The target is a bacterial hydrogenase maturation protease.

Target sequence: MENRLSKIFVVGIGNDYRWDDAAGRIVARRLKTGAPLSTEIFEETGEGTSLLEAWRGAEDVFLIDAVQSGAPPGTVHRIDVSTQPLPASLFRHSTHAFGIAEAVELARVLHQLPPRLIIYGIEGERFDAGVGLSPAVEKAVAEVEARLREEIIKKG

Starting binder: HDEEDEEDAERLERVDKVVDRIEKVAVRKLRDDDDLSPDEKEKRIKELRRKIRRIVRRNKRQRRQ

Here is the predicted structure of the unmutated complex.
């Protein structure tokens, strides 16, 4: 039995009813078409205790979420949290009391971070109630989808 | 070994301090959420604390094995 291959987890995070806050979930949905069988793709709200449970035991985890850091809308951030801190300020738009930043901080102190945890942050423009993506975020969603397909193929 | 036990105790104390800080910040955010009724706030706070404590407790057991 070959056990060197680990499952790749992809987690699209967001809220479909807060405009650009849907970006991560939309990337995940697009990736479900044509993903290798070794890849598990989830959609989550961004609630941190659920994230901690979802990534337990995973070797490679990719999270996709909208961010609000002051960069131009549509900016794509790629953060490898195994090698650098995750600024909580990226998630100012979040309504979760315990979200991604808190989950990463807790996992780090507990030595339970996946060996490789990559966060793709998509700089959003609109986070008010509504359905849709701003044009810059729609373009960034396609960019992140393409990047993730490449990363997944290299790991598969 | 007394030195290893002391280092483990200090590390676990640091873990507990970080966990307490994270819980306090999250609890404050829930209490300040104007979209939640008081009953919903208390329910979510209790559930959040329970989930965090379960994760931490499971981690401590695994490290002992």
């Amino acid at each position: 039995m070959e056990n060197r291959l680990s499952k790749i987890f992809v987690v699209g995070i967001g809220n479909d009813y807060r405009w650009d806050d849907a970006a991560g979930r939309i990337v995940a949905r697009r990736l479900k078409t044509g993903a290798p069988l070794s890849t598990e793709i989830f959609e989550e709200t961004g609630e941190g205790t659920s994230l901690l449970e979802a990534w337990r035991g995973a070797e490679d985890v990719f999270l996709i979420d909208a961010v609000q850091s002051g960069a131009p809308p549509g900016t794509v951030h790629r953060i490898d949290v195994s090698t650098q801190p995750l600024p909580a300020s990226l998630f100012r738009h979040s309504t979760h009391a315990f979200g991604i930043a808190e989950a990463v901080e807790l996992a780090r102190v507990l030595h339970q971070l996946p060996p490789r945890l990559i966060i793709y942050g998509i700089e959003g423009e609109r986070f008010d109630a509504g359905v849709g993506l701003s044009p810059a975020v729609e373009k960034a969603v396609a960019e992140v989808e393409a990047r993730l397909r490449e990363e997944i193929i290299k790991k598969g | 070994h007394d030195e290893e036990d002391e280092e483990d105790a200090e590390r676990l104390e640091r873990v507990d301090k970080v966990v307490d800080r994270i819980e306090k910040v999250a609890v404050r955010k829930l209490r300040d959420d104007d979209d939640l009724s008081p009953d919903e706030k208390e329910k979510r706070i209790k559930e959040l604390r329970r989930k965090i404590r379960r994760i931490v407790r499971r981690n401590k057991r695994q490290r002992r094995q």

Binding has not been measured, and all structures and effects described here come from computational prediction.

In the variant with N to Y at binder position 59, predicted recognition of the target is about equal to that of the template (the best design so far, here the starting binder). On the binder's second helix, N59 hydrogen bonds to the backbone of target L110 and touches L110 and Q112. The tyrosine keeps only the contact with L110, and binder V56 loses its own contact there. The ring may make up for the missing hydrogen bond. The template is unchanged.

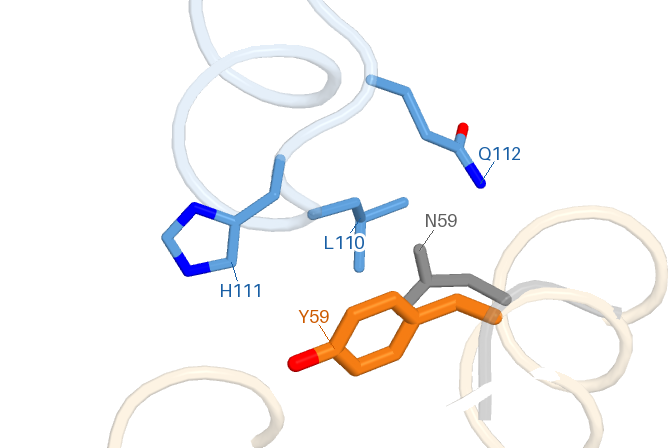
N to Y at binder position 59 beside target L110, H111 and Q112, with the old side chain gray, the new one orange and target residues blue. In every panel, a dashed line is a polar contact in that particular model; some don't hold up in repeat predictions, and the text doesn't count them.

Following I to L at position 22, the complex shows improved predicted binding. This first-helix residue lies against target F98, E102, E105 and L106. Leucine keeps all but E105, while binder A26 gains contact with F98 and binder V56 leaves target L110. Leucine branches farther from the backbone than isoleucine, which may let the helix settle better against F98. This variant becomes the template.

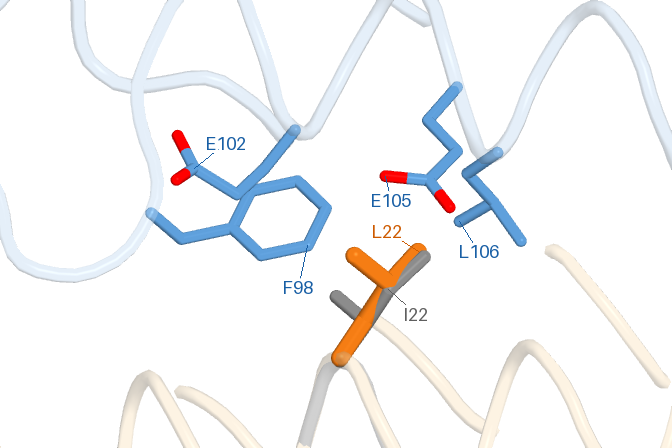
I to L at position 22, with target F98, E102, E105 and L106.

Computationally, the binder carrying L to Y at position 48 binds very unfavorably compared with the template. L48, on the second helix, rests against target F98. Tyrosine still touches F98 and also reaches target E47, but binder A26 loses F98. The large ring may fit poorly beside this target loop, and the mutation is dropped.

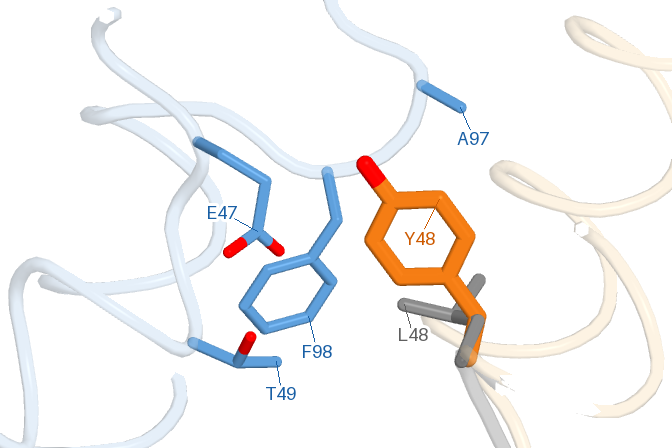
L to Y at position 48, with target E47, T49, A97 and F98.

In the variant with R to G at position 11, L to A at 22, I to Q at 55 and R to Y at 58, predicted recognition is far poorer than in the template. No reliable placement emerges, so only the old contacts are known. The mutations shrink L22, put a polar group where I55 meets target T49 and L52, and remove the salt bridge from R58 to target E53. Glycine may also loosen the first helix. No single cause can be assigned, and none is kept.

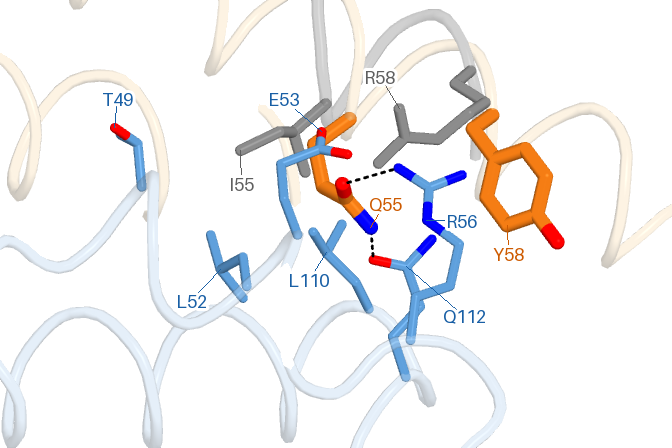
I to Q at position 55 and R to Y at 58, with target T49, L52, E53, R56, L110 and Q112.

Following R to H at position 14, V to F at 15, I to V at 55 and N to Y at 59, modelled binding is severely impaired. H14 only grazes target V109, as the arginine does. F15 extends from V109 to target L106 and L110, and V55 adds target E53 to T49 and L52. Y59 leaves L110, contacts target R56 and A107, and hydrogen bonds with L52, W55 and Q112. However, the whole binder shifts and its A26 loses target F98, so the new contacts may reflect displacement more than a better fit. The template stays.

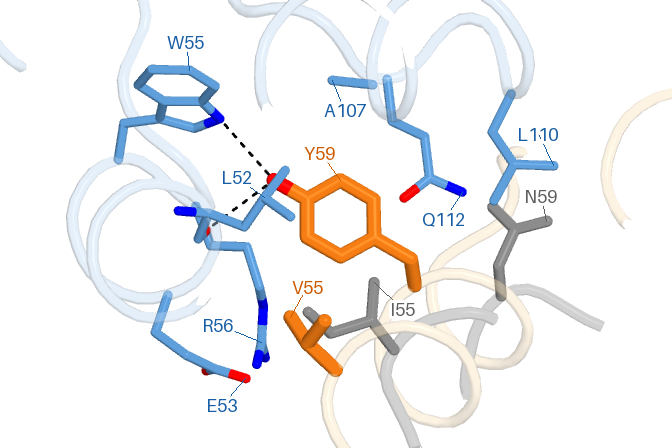
N to Y at position 59 and I to V at 55, with target L52, E53, W55, R56, A107, L110 and Q112.

With R to K at position 14, V to I at 15, I to M at 52 and V to R at 56, the binder is computed to bind much less favorably than the template, and its position on the target is uncertain. In the template, V15 meets target V109, I52 meets target F98, and V56 lies just within reach of target L106. A long, charged arginine near that leucine is a plausible problem, though it is not tested alone. The set is discarded.

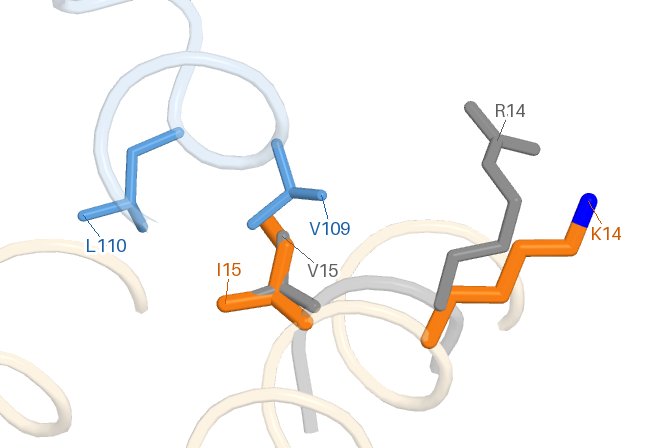
V to I at position 15 and R to K at 14, with target V109 and L110.

In the variant with L to I at position 48, predicted recognition matches that of the template, which is retained. Isoleucine preserves the contact with target F98. Binder A26 loses F98 here too, so that loss alone cannot explain the tyrosine result, and side-chain bulk is the likelier reason.

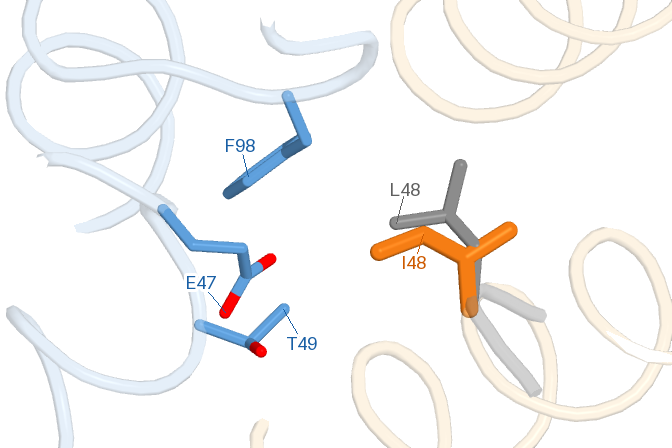
L to I at position 48, with target E47, T49 and F98.

Following V to L at position 15, K to L at 29, L to V at 30 and I to L at 55, predicted binding is greatly impaired, with no dependable model of the complex. Leucine cannot replace the salt bridge between K29 and target E102. The other mutations reshape nonpolar side chains that meet target V109, A97, T49 and L52. Either kind of change could be responsible, and none is carried forward.

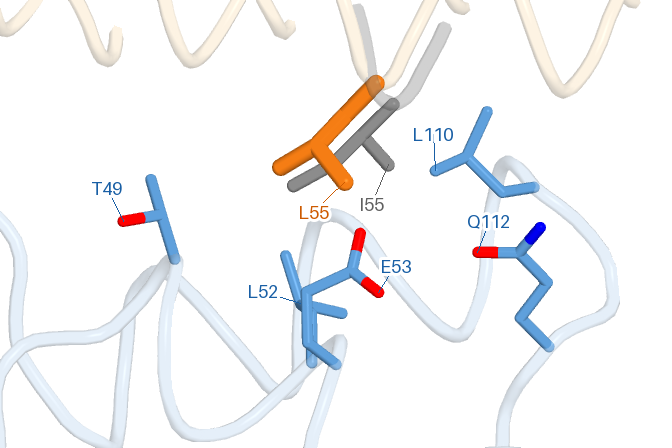
I to L at position 55, with target T49, L52, E53, L110 and Q112.

Computationally, the binder carrying E to R at position 6, K to R at 51, N to Y at 59 and Q to E at 62 binds favorably compared with the template. K51 only touches target T49, whereas R51 adds a salt bridge to target E47 and a hydrogen bond to S50. E62 turns a marginal contact with target R56 into a salt bridge. Y59 again gives up the hydrogen bond while staying against target L110, and position 6 has no lasting contact either way. The new charge pairs are the likeliest source of the gain, but neither is isolated. The whole set enters the template.

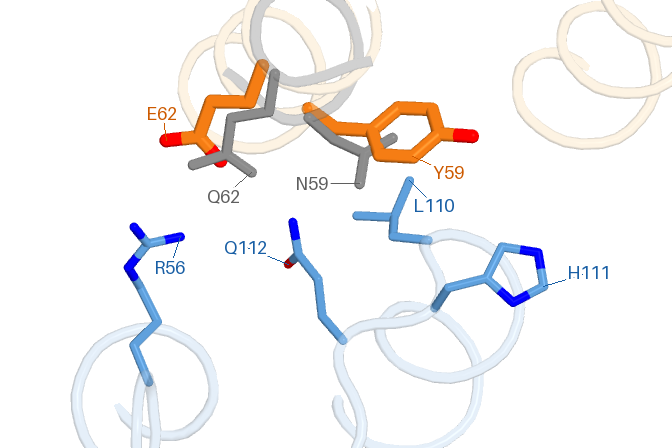
N to Y at position 59 and Q to E at 62, with target R56, L110, H111 and Q112.

In the variant with K to R at position 29, predicted recognition is level with the template. Arginine keeps the salt bridge to target E102 and the contact with A97, and adds a hydrogen bond to the A97 backbone. Either positive side chain seems to serve, and K29 remains.

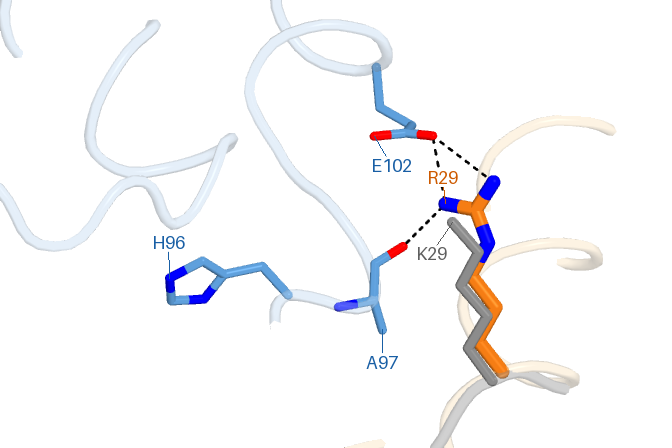
K to R at position 29, with target H96, A97 and E102.

Following R to Y at position 14, L to V at 22, A to Y at 26 and R to L at 51, predicted binding falls sharply and the binder cannot be placed with confidence. A26 sits close against target A97 and F98, where a tyrosine may have no room. Leucine at 51 cannot bond to target E47 or S50, and valine shortens a central side chain at 22. Their effects cannot be separated, and the template stands.

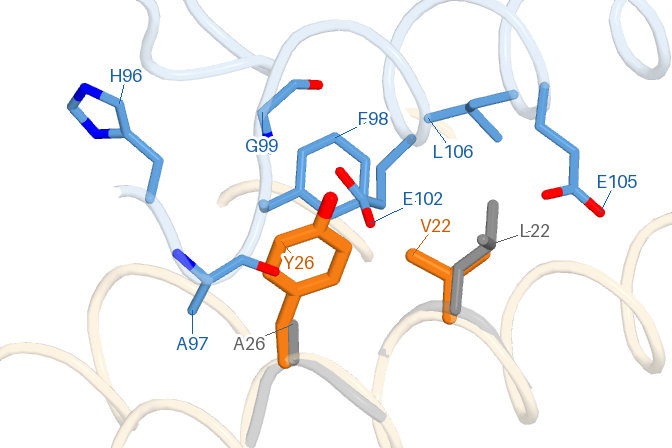
L to V at position 22 and A to Y at 26, laid onto the earlier design's pose, with target H96, A97, F98, G99, E102, E105 and L106.

The binder carrying R to Y at position 51 is computed to bind far less favorably than the template. Tyrosine still touches target T49 but loses the salt bridge to E47 and the hydrogen bond to S50, and binder I55 comes away from T49. This single mutation suggests that the acidic, polar patch suits a flexible positive side chain much better than a ring. R51 is kept.

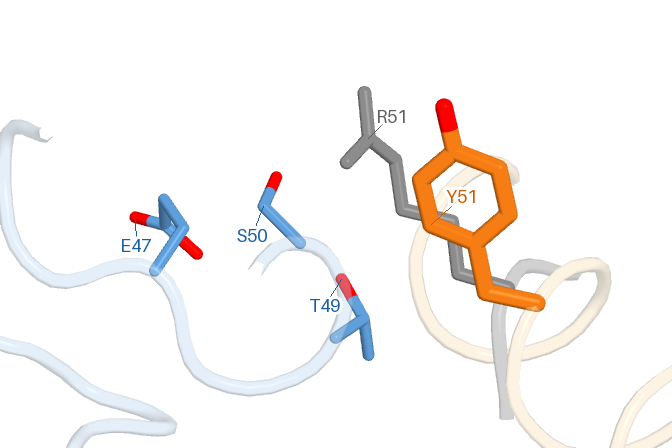
R to Y at position 51, with target E47, T49 and S50.

In the variant with R to F at position 11, R to F at 21, R to Y at 58 and E to L at 62, predicted recognition is much poorer than in the template. The salt bridges from positions 21, 58 and 62 to target E105, E53 and R56, respectively, all disappear. Binder R51 switches from target E47 to E53 and hydrogen bonds to T49. F11 gains contact with target L110 and H111, and binder R14 with V109, but this apparently cannot offset the lost charge pairs. The mutations are dropped.

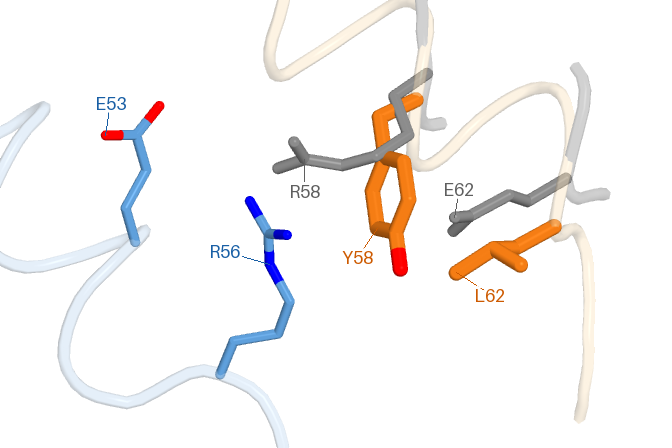
R to Y at position 58 and E to L at 62, with target E53 and R56.

Following V to I at position 15, V to G at 18, L to V at 22 and K to R at 29, the complex shows impaired predicted binding. I15 and G18 only brush the target where the valines rest on L110 and V109. V22 trades target E102 and L106 for F98, while binder V19 picks up L106. Binder R51 moves its hydrogen bond from target S50 to T49, and Y59 reaches target Q112. Since R29 is neutral alone, looser packing along the first helix is the probable cause. The template is unchanged.

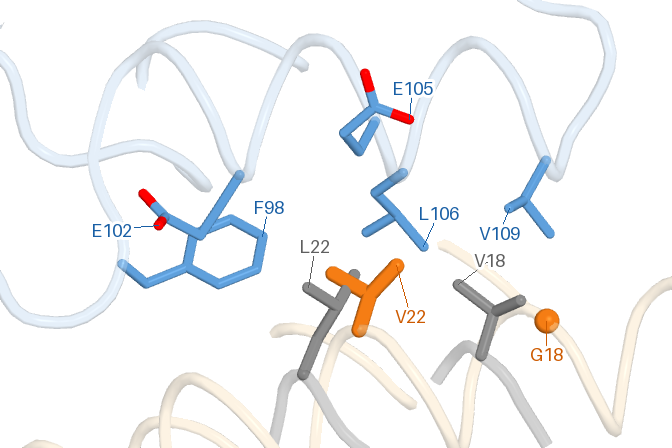
L to V at position 22 and V to G at 18, with target F98, E102, E105, L106 and V109.

Computationally, the binder carrying E to A at position 3 binds comparably to the template. Neither residue makes a stable contact with the target from this end of the first helix, and E3 stays.

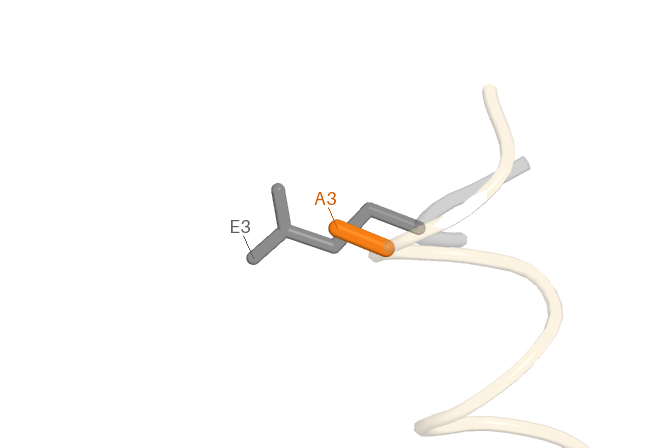
E to A at position 3, with no target residue close enough to be drawn.

In the variant with R to N at position 11, V to T at 15, A to Y at 26 and I to K at 55, predicted recognition is far poorer than in the template, and no trustworthy pose is found. Threonine brings a hydroxyl to the site facing target L110, lysine brings a charge to the site facing T49 and L52, and tyrosine may again crowd A97 and F98. Any of these could contribute, and none is adopted.

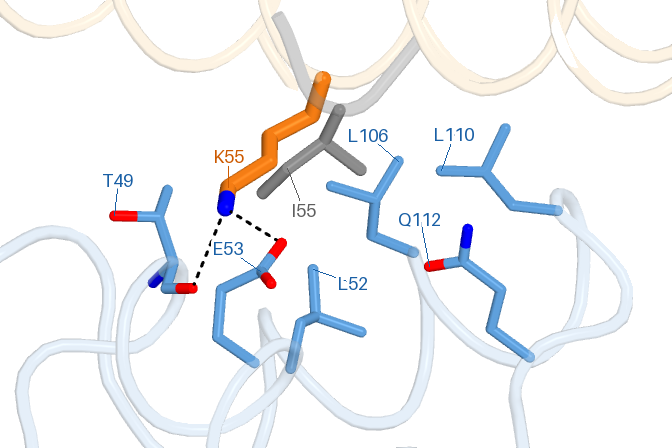
I to K at position 55, with target T49, L52, E53, L106, L110 and Q112.

Following H to M at position 1, K to R at 17, K to R at 29 and L to T at 48, predicted binding is essentially unchanged. Positions 1 and 17 stay clear of the target, and R29 again adds its hydrogen bond to the backbone of target A97. T48 loses contact with target F98, which suggests that this contact is dispensable, at least in this combination. The template is retained.

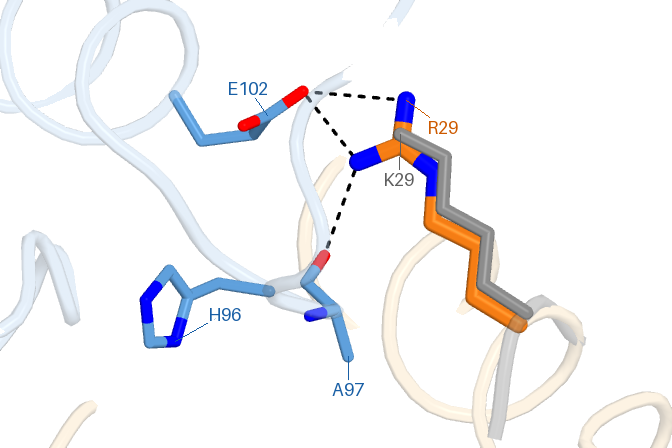
K to R at position 29, with target H96, A97 and E102.

The best design overall carries E to R at position 6, I to L at 22, K to R at 51, N to Y at 59 and Q to E at 62. It is predicted to bind better than the starting binder, through a confidently modelled interface.

Final binder: HDEEDREDAERLERVDKVVDRLEKVAVRKLRDDDDLSPDEKEKRIKELRRRIRRIVRRYKRERRQ

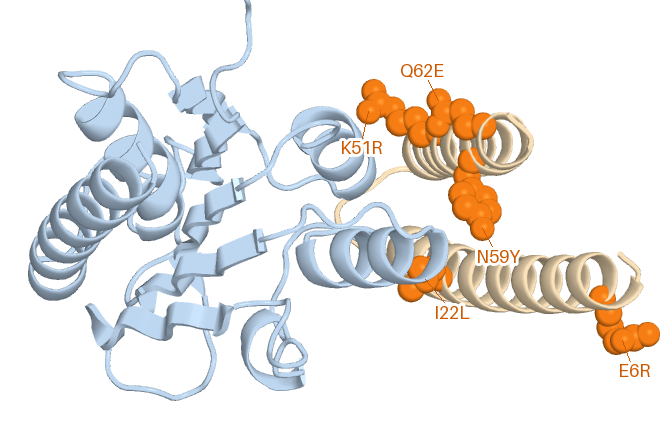
The whole final complex, with the target pale blue, the binder pale orange and side chains that differ from the start as orange spheres.

Against this target, the predictions favor two helices with modestly sized nonpolar side chains at the center of the interface. Binder V15, V18 and L22 cover target L110, V109 and L106, with leucine preferred to isoleucine at 22. A26, L30 and I52 meet the target's A97–F98 loop, and I55 lies against target T49 and L52. Position 48 tolerates leucine, isoleucine and apparently threonine, while 59 accepts asparagine or tyrosine.

Around this center, the predictions favor complementary charges: R21 for target E105, K or R at 29 for E102, R51 for E47, R58 for E53 and E62 for R56. The clearest things to avoid are tyrosine at 48 and at 51, each strongly disfavored on its own. Combined mutations give less certain warnings against bulk at 15 or 26, smaller residues at 18 or 22, polar or charged residues at 15, 55 or 56, and replacing salt bridges with hydrophobic side chains.